Biochemist: The target is an acyl carrier protein from Streptomyces: MRAEAAATIRAFLARRFPDETVEDGQDIFATGLATSLFTMELVRFVERTFGFEVPDRELQMSSFRSIDAMADLVVRMDTASATG

The starting minibinder is: NLPEPPPEEVSRIMGRVKREMNAEIDEQRRLGLGREAEERESRRFLIALREKYRDYPNVQRIFMNLFGALLPPQ

Backbone model:
């Protein structure tokens, strides 16, 4: 789950930024790679790809600042759905 | 002390806000904007959208959390 999520997110970023090498822990906003609206494109990509709606508490830059952060978000959403 | 807006209205407004953002993303991708033009247009769009929804404190909080470090204060 997490490794597949990270690989999928990594591939998306590679298509968007073909001249850049983005490491899994790299903060994509600190380097100036991501525009402000790109954050929302990431939210949409994650929602469509992994089949969940990002809750308000996760609509924050820290959840989307790196491949690792987004993969962790996907795992949190899968774990939350298993709560019972 | 003012009552908070109904949760159903906030959810409906957030859905509309997300659709407006997605439409702008799609339009920018269709136009093939260069990096500098994309950055400028994205900031202009988000600042205008923040003003449009100024009466919704929950929307404003989400804007701050998602975009606050990326948008200049006005």
């Amino acid at each position: 789950m997490r490794a597949e999520a990270a690989a999928t997110i990594r591939a998306f970023l590679a298509r968007r930024f073909p001249d850049e090498t983005v490491e899994d822990g790299q903060d994509i906003f600190a380097t100036g790679l991501a525009t402000s609206l790109f954050t929302m494109e990431l939210v949409r990509f994650v929602e469509r790809t992994f089949g969940f709606e990002v809750p308000d508490r996760e609509l924050q830059m820290s959840s989307f600042r790196s491949i690792d952060a987004m993969a962790d978000l996907v795992v949190r959403m899968d774990t939350a759905s298993a709560t019972g | 002390n003012l009552p908070e807006p109904p949760p159903e209205e906030v959810s409906r407004i957030m859905g509309r806000v997300k659709r407006e953002m997605n439409a702008e993303i799609d339009e920018q991708r269709r136009l093939g904007l260069g990096r500098e033009a994309e950055e400028r247009e994205s900031r202009r769009f988000l600042i205008a959208l923040r003003e449009k929804y100024r009466d919704y404190p929950n929307v404003q909080r989400i804007f701050m959390n998602l975009f606050g470090a990326l948008l200049p204060p006005q």

How does it sit?

Structural biologist: Every structure and binding outcome here is computed, not measured. Three binder helices meet the target. The first lies across target Leu37 and Met40, with salt bridges to Glu41, Arg44 and Glu47. The second covers target Thr35 to Leu37 and pairs with Arg16. The third reaches target Phe29 and the stretch from Asp56 to Met61.

Biochemist: True or false: a candidate with I25M, D26E and L46I would outperform the starting design.

Structural biologist: False, it is predicted to underperform. Binder Ile25 touches target Leu37, Met40 and Glu41, whereas methionine misses Met40. The longer Glu26 loses the salt bridge to target Arg44, and binder Glu38 loses its bridge to Arg16. Ile46 keeps leucine's contacts. No single replacement can be blamed.

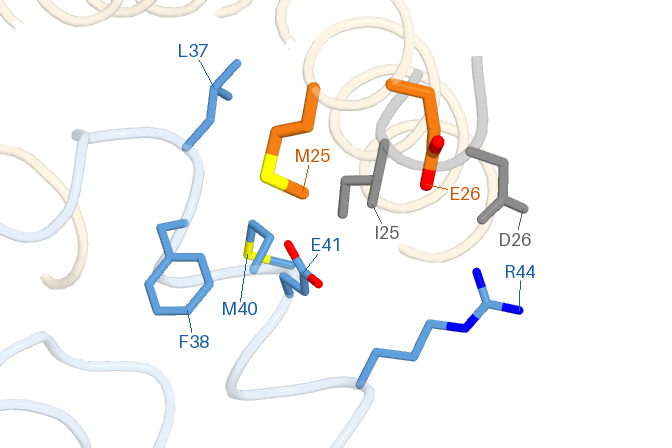
I25M and D26E near target Leu37, Met40, Glu41 and Arg44, with old side chains gray, new ones orange and target residues blue. Here and below, any dashes link polar atoms that lie close in one sampled model; some don't hold up in repeat predictions, and the text doesn't count them.

Biochemist: Are L2P, M21A and L70F together a gain or a loss?

Structural biologist: A predicted wash, so the parent sequence stays. Binder position 2 has no steady contact either way. Shrinking Met21 to alanine gives up target Leu37 but keeps Met40, while Phe70 meets target Phe29, Ser36 and Met61 just as leucine does.

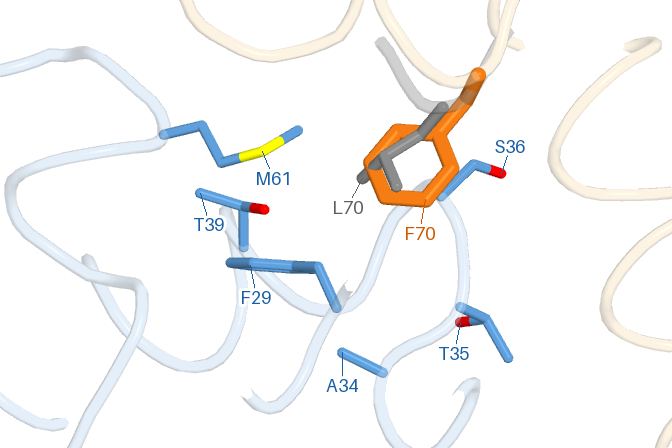
L70F beside target Phe29, Ser36 and Met61.

Biochemist: Is L46Y favourable?

Structural biologist: No, unfavourable in the prediction. Leu46, in the binder's second helix, rests against target Ser36 and Leu37; tyrosine only grazes Ser36. Binder Met21, Glu39 and Leu70 also lose contacts, suggesting that the bulky ring shifts the fit.

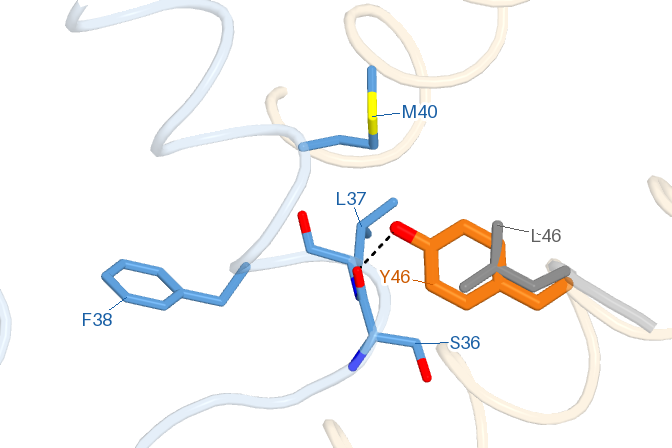
L46Y near target Ser36 and Leu37.

Biochemist: Up, down or flat for R29V, R35Q and E39S?

Structural biologist: Predicted binding goes down. Val29 cannot make arginine's salt bridge to target Glu41. Gln35 loses a faint touch on target Phe17 and Leu33, and Ser39 scarcely reaches Thr35, which glutamate lies against. The binder's first helix also loses some packing, and the causes cannot be separated.

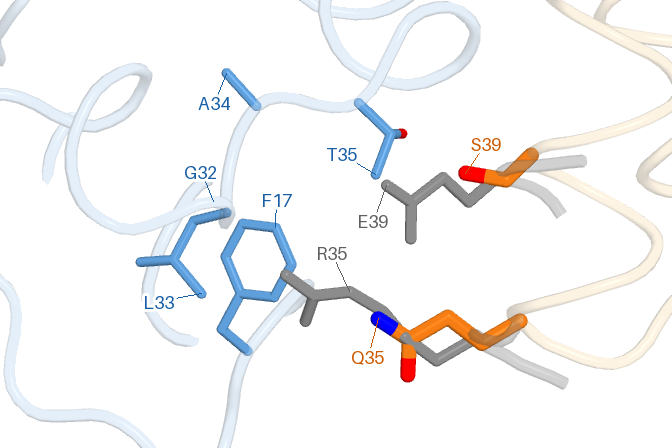
R35Q and E39S near target Phe17, Leu33 and Thr35.

Biochemist: Does E39D push affinity up or down?

Structural biologist: Neither direction, by the prediction. Aspartate keeps the charge but, one carbon shorter, only brushes target Thr35. That contact seems to matter little, and the starting design remains the parent sequence.

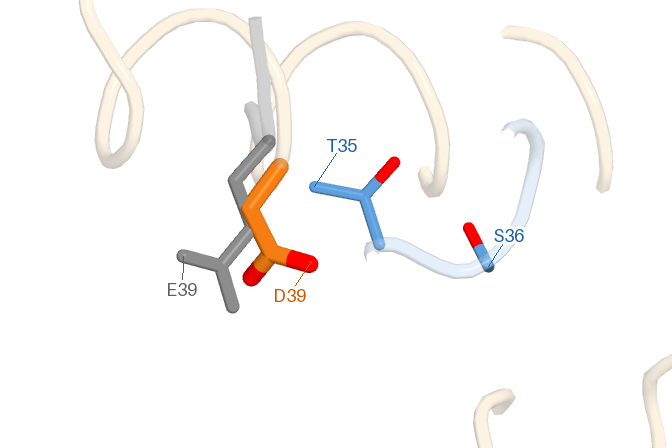
E39D beside target Thr35 and Ser36.

Biochemist: True or false: V10A with E39A would beat the parent sequence.

Structural biologist: True, as modelled, and both replacements carry forward. The contacts don't explain it: binder position 10 has no steady target partner before or after, and Ala39 largely withdraws from target Thr35. Alanine suits helices, which might help the binder's own fold.

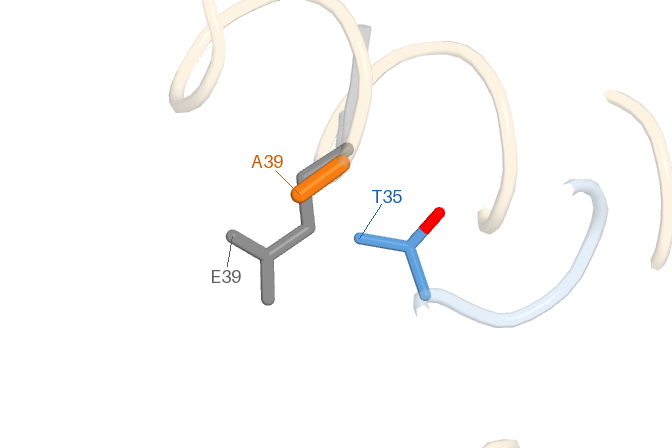
E39A beside target Thr35.

Biochemist: Gain or loss for K18Q with E24L?

Structural biologist: A large predicted loss, with no reliable bound arrangement. In the parent sequence, Lys18 lies against target Met40 and pairs with Glu53, while Glu24 touches target Leu37. Losing lysine's positive charge beside an acidic patch is a plausible cause, but E24L may contribute.

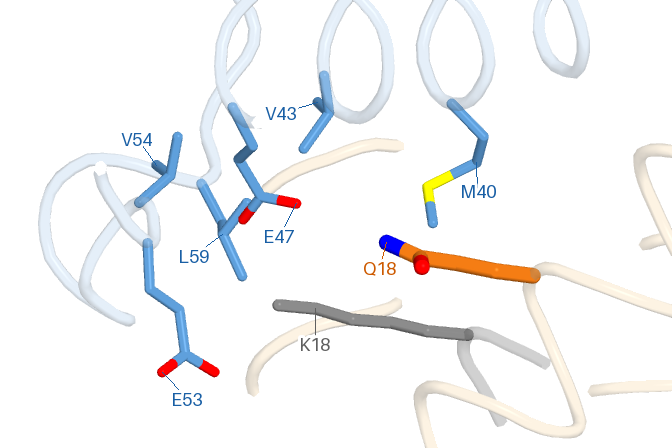
K18Q near target Met40, Glu47 and Glu53.

Biochemist: Is the combination of P5E, R16L and M21S favourable?

Structural biologist: Yes, it is predicted to be, and it becomes the parent sequence. Binder positions 5 and 16 make no steady target contact in either form. Ser21 keeps target Met40 and releases Leu37. Meanwhile binder Ser11 gains a hydrogen bond to target Asp56, Lys18 reaches Leu59, and Phe67 moves from Thr39 to Met40. The binder may settle better, though no one replacement earns the credit.

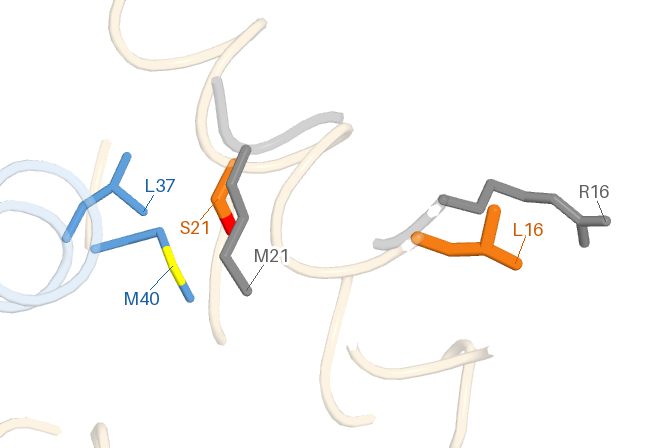
M21S and R16L, with target Leu37 and Met40.

Biochemist: Up, down or flat for L70M?

Structural biologist: Flat in the model, so leucine stays. Methionine keeps target Phe29, Ser36 and Met61 and adds Thr35, while binder Leu66 loses Thr39. This third-helix site seems to accept several large hydrophobic side chains.

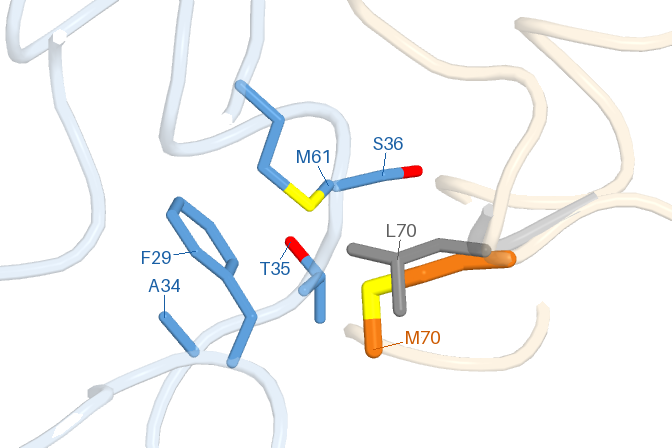
L70M among target Phe29, Thr35, Ser36 and Met61.

Biochemist: Which way do N65Q, L66F and F67L push affinity?

Structural biologist: Sharply down, by the prediction. Binder Asn65 touches target Gln60 and makes a backbone hydrogen bond with Met61; Gln65 loses both. Phe66 extends leucine's reach to target Met40, Val43, Met61 and Phe64, but Leu67 loses Ser36, and binder Ser11 loses its bond to Asp56. Broader packing at one position evidently doesn't make up for the rest.

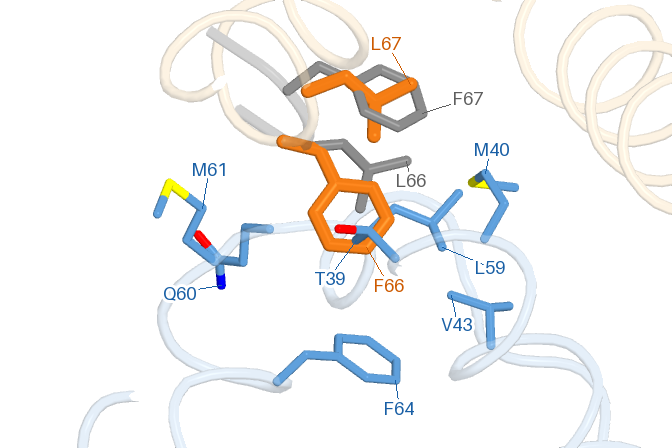
L66F and F67L near target Met40, Val43, Leu59, Met61 and Phe64.

Biochemist: True or false: A39E would outperform the parent sequence.

Structural biologist: False, they are predicted to tie, and alanine stays. Glutamate regains target Thr35, and binder Lys18 and Arg35 add polar contacts, without benefit. This hints that V10A mattered in the earlier gain, although the background has since changed.

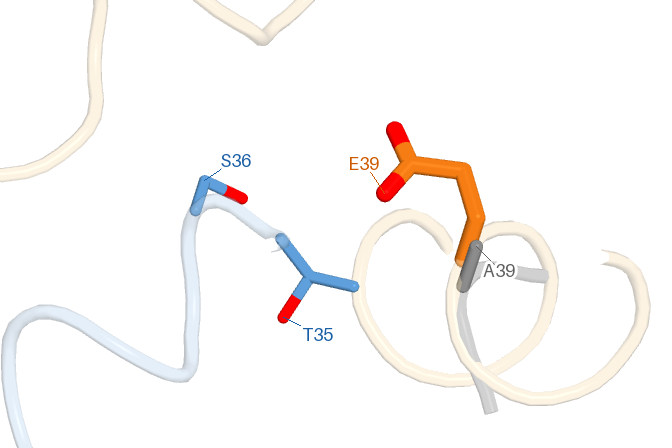
A39E beside target Thr35 and Ser36.

Biochemist: Is L66V a gain or a loss?

Structural biologist: A predicted loss. Binder Leu66 contacts target Thr39, Leu59 and Gln60; valine trades Gln60 for Met40, and binder Glu38 leaves Thr35. Valine is shorter and less suited to helices, and either could weaken the fit.

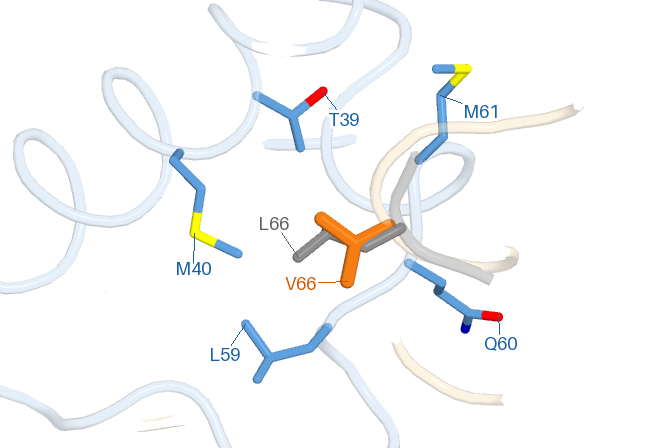
L66V near target Thr39, Met40, Leu59 and Gln60.

Biochemist: Is R35M favourable?

Structural biologist: No, it is predicted to be strongly unfavourable, and the binder no longer has a dependable placement. Binder Arg35 hydrogen-bonds to the backbone of target Leu33, in a loop. Methionine's side chain cannot donate that bond, which suggests arginine anchors the second helix there.

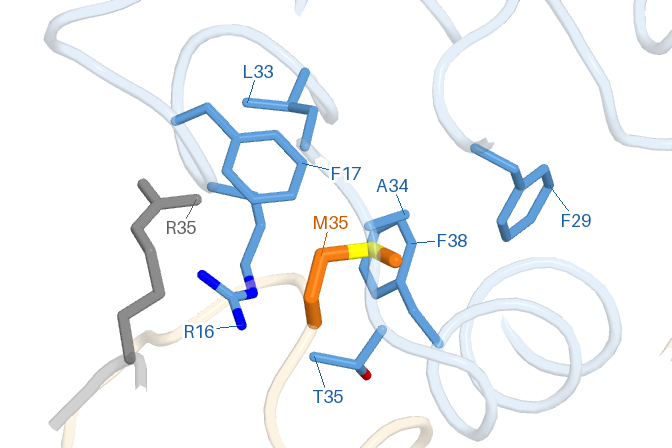
R35M, laid onto the earlier design's pose, near target Phe17, Leu33 and Ala34.

Biochemist: Up, down or flat for R29E?

Structural biologist: Up in the prediction, making this the parent sequence. Binder Arg29 pairs with target Glu41 but also sits near the positive Arg16 and Arg44. Glu29 has no steady contact, while binder Met14 gains target Leu59 and Lys18 bonds to the Val54 backbone. Relieving repulsion may outweigh the lost bridge. Valine also removed that charge, but two other replacements could have masked any benefit.

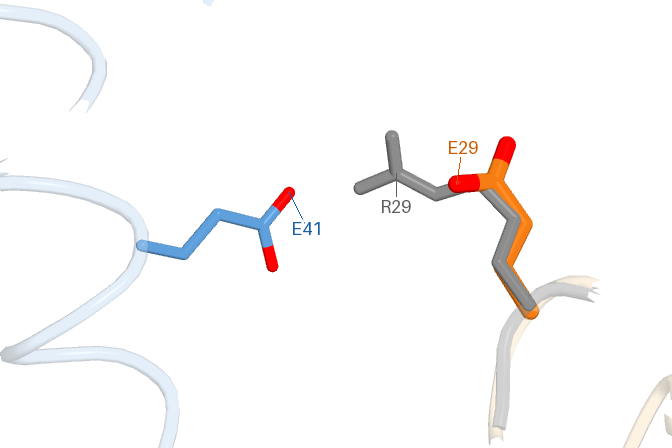
R29E near target Glu41.

Biochemist: Do E38Y and F45L push affinity up or down?

Structural biologist: Predicted affinity falls steeply. Binder Glu38 pairs with target Arg16 and touches Thr35; tyrosine exchanges both for a hydrogen bond to Glu41. Leu45 loses phenylalanine's contact with target Leu37. Either the missing charge or the missing ring could be responsible.

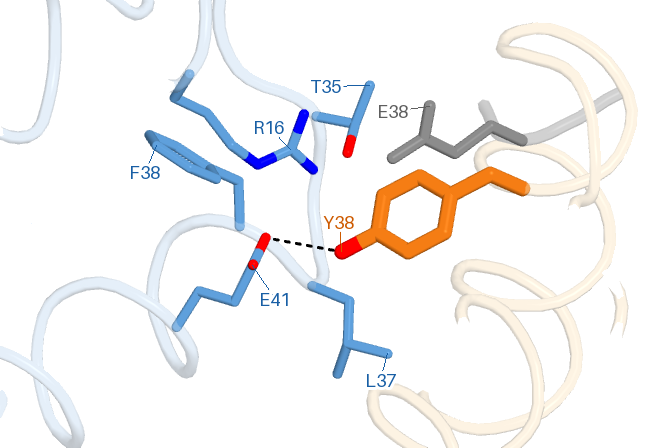
E38Y near target Arg16, Thr35 and Glu41.

Biochemist: True or false: D26L would outperform the parent sequence.

Structural biologist: False, it is predicted to do far worse. Binder Asp26 forms a salt bridge with target Arg44, which uncharged leucine hardly touches. Binder Glu29 also ends up near the like-charged target Glu41. The bridge probably holds the first helix in place.

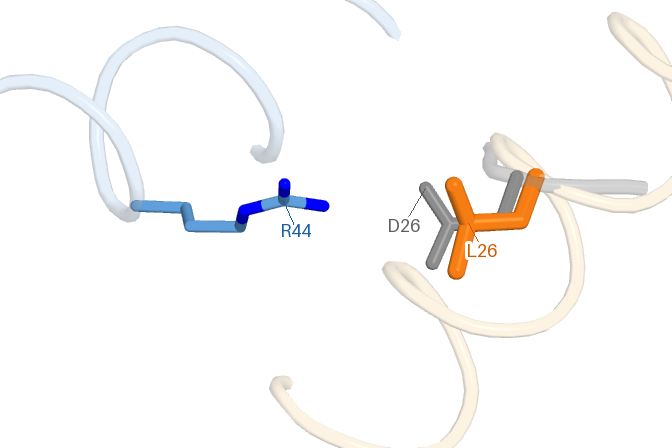
D26L beside target Arg44.

Biochemist: Which design is best overall?

Structural biologist: The one carrying P5E, V10A, R16L, M21S, R29E and E39A. It is predicted to bind far better than the starting design, with a confidently modelled interface: NLPEEPPEEASRIMGLVKRESNAEIDEQERLGLGREAEARESRRFLIALREKYRDYPNVQRIFMNLFGALLPPQ

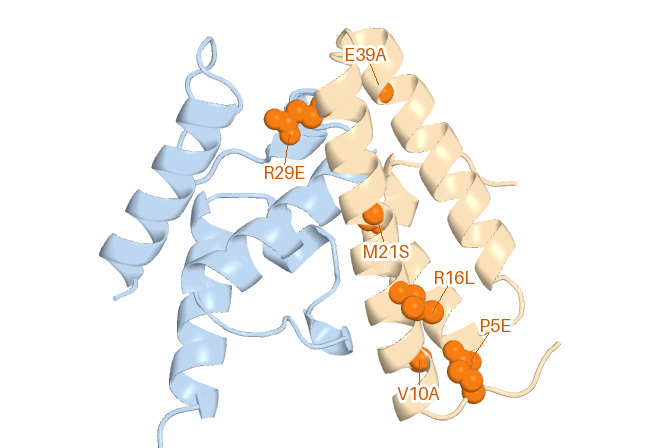
The whole final complex, with the target pale blue, the binder pale orange and side chains that differ from the start as orange spheres.

Biochemist: What does this target want from a binder?

Structural biologist: The predictions favor a hydrophobic centre ringed by well-placed polar anchors. Binder Ile25, Phe45 and Leu46 cover target Leu37, Phe67 meets Met40, and Leu66 lies against Leu59 and Gln60. Position 70 accepts leucine or methionine, and probably phenylalanine.

The best-supported anchors are binder Asp26 against target Arg44 and binder Arg35 against the Gly32 and Leu33 backbone. Binder Lys18 near target Glu47, Glu38 at target Arg16, and Asn65 at target Met61 also look worth keeping, though each changes only alongside other replacements. Binder position 29 does better with glutamate than arginine, and positions 21 and 39 can be small.

The predictions argue against hydrophobic side chains at binder positions 26 and 35, tyrosine at 46, valine at 66, and counting on extra contacts alone to improve the fit.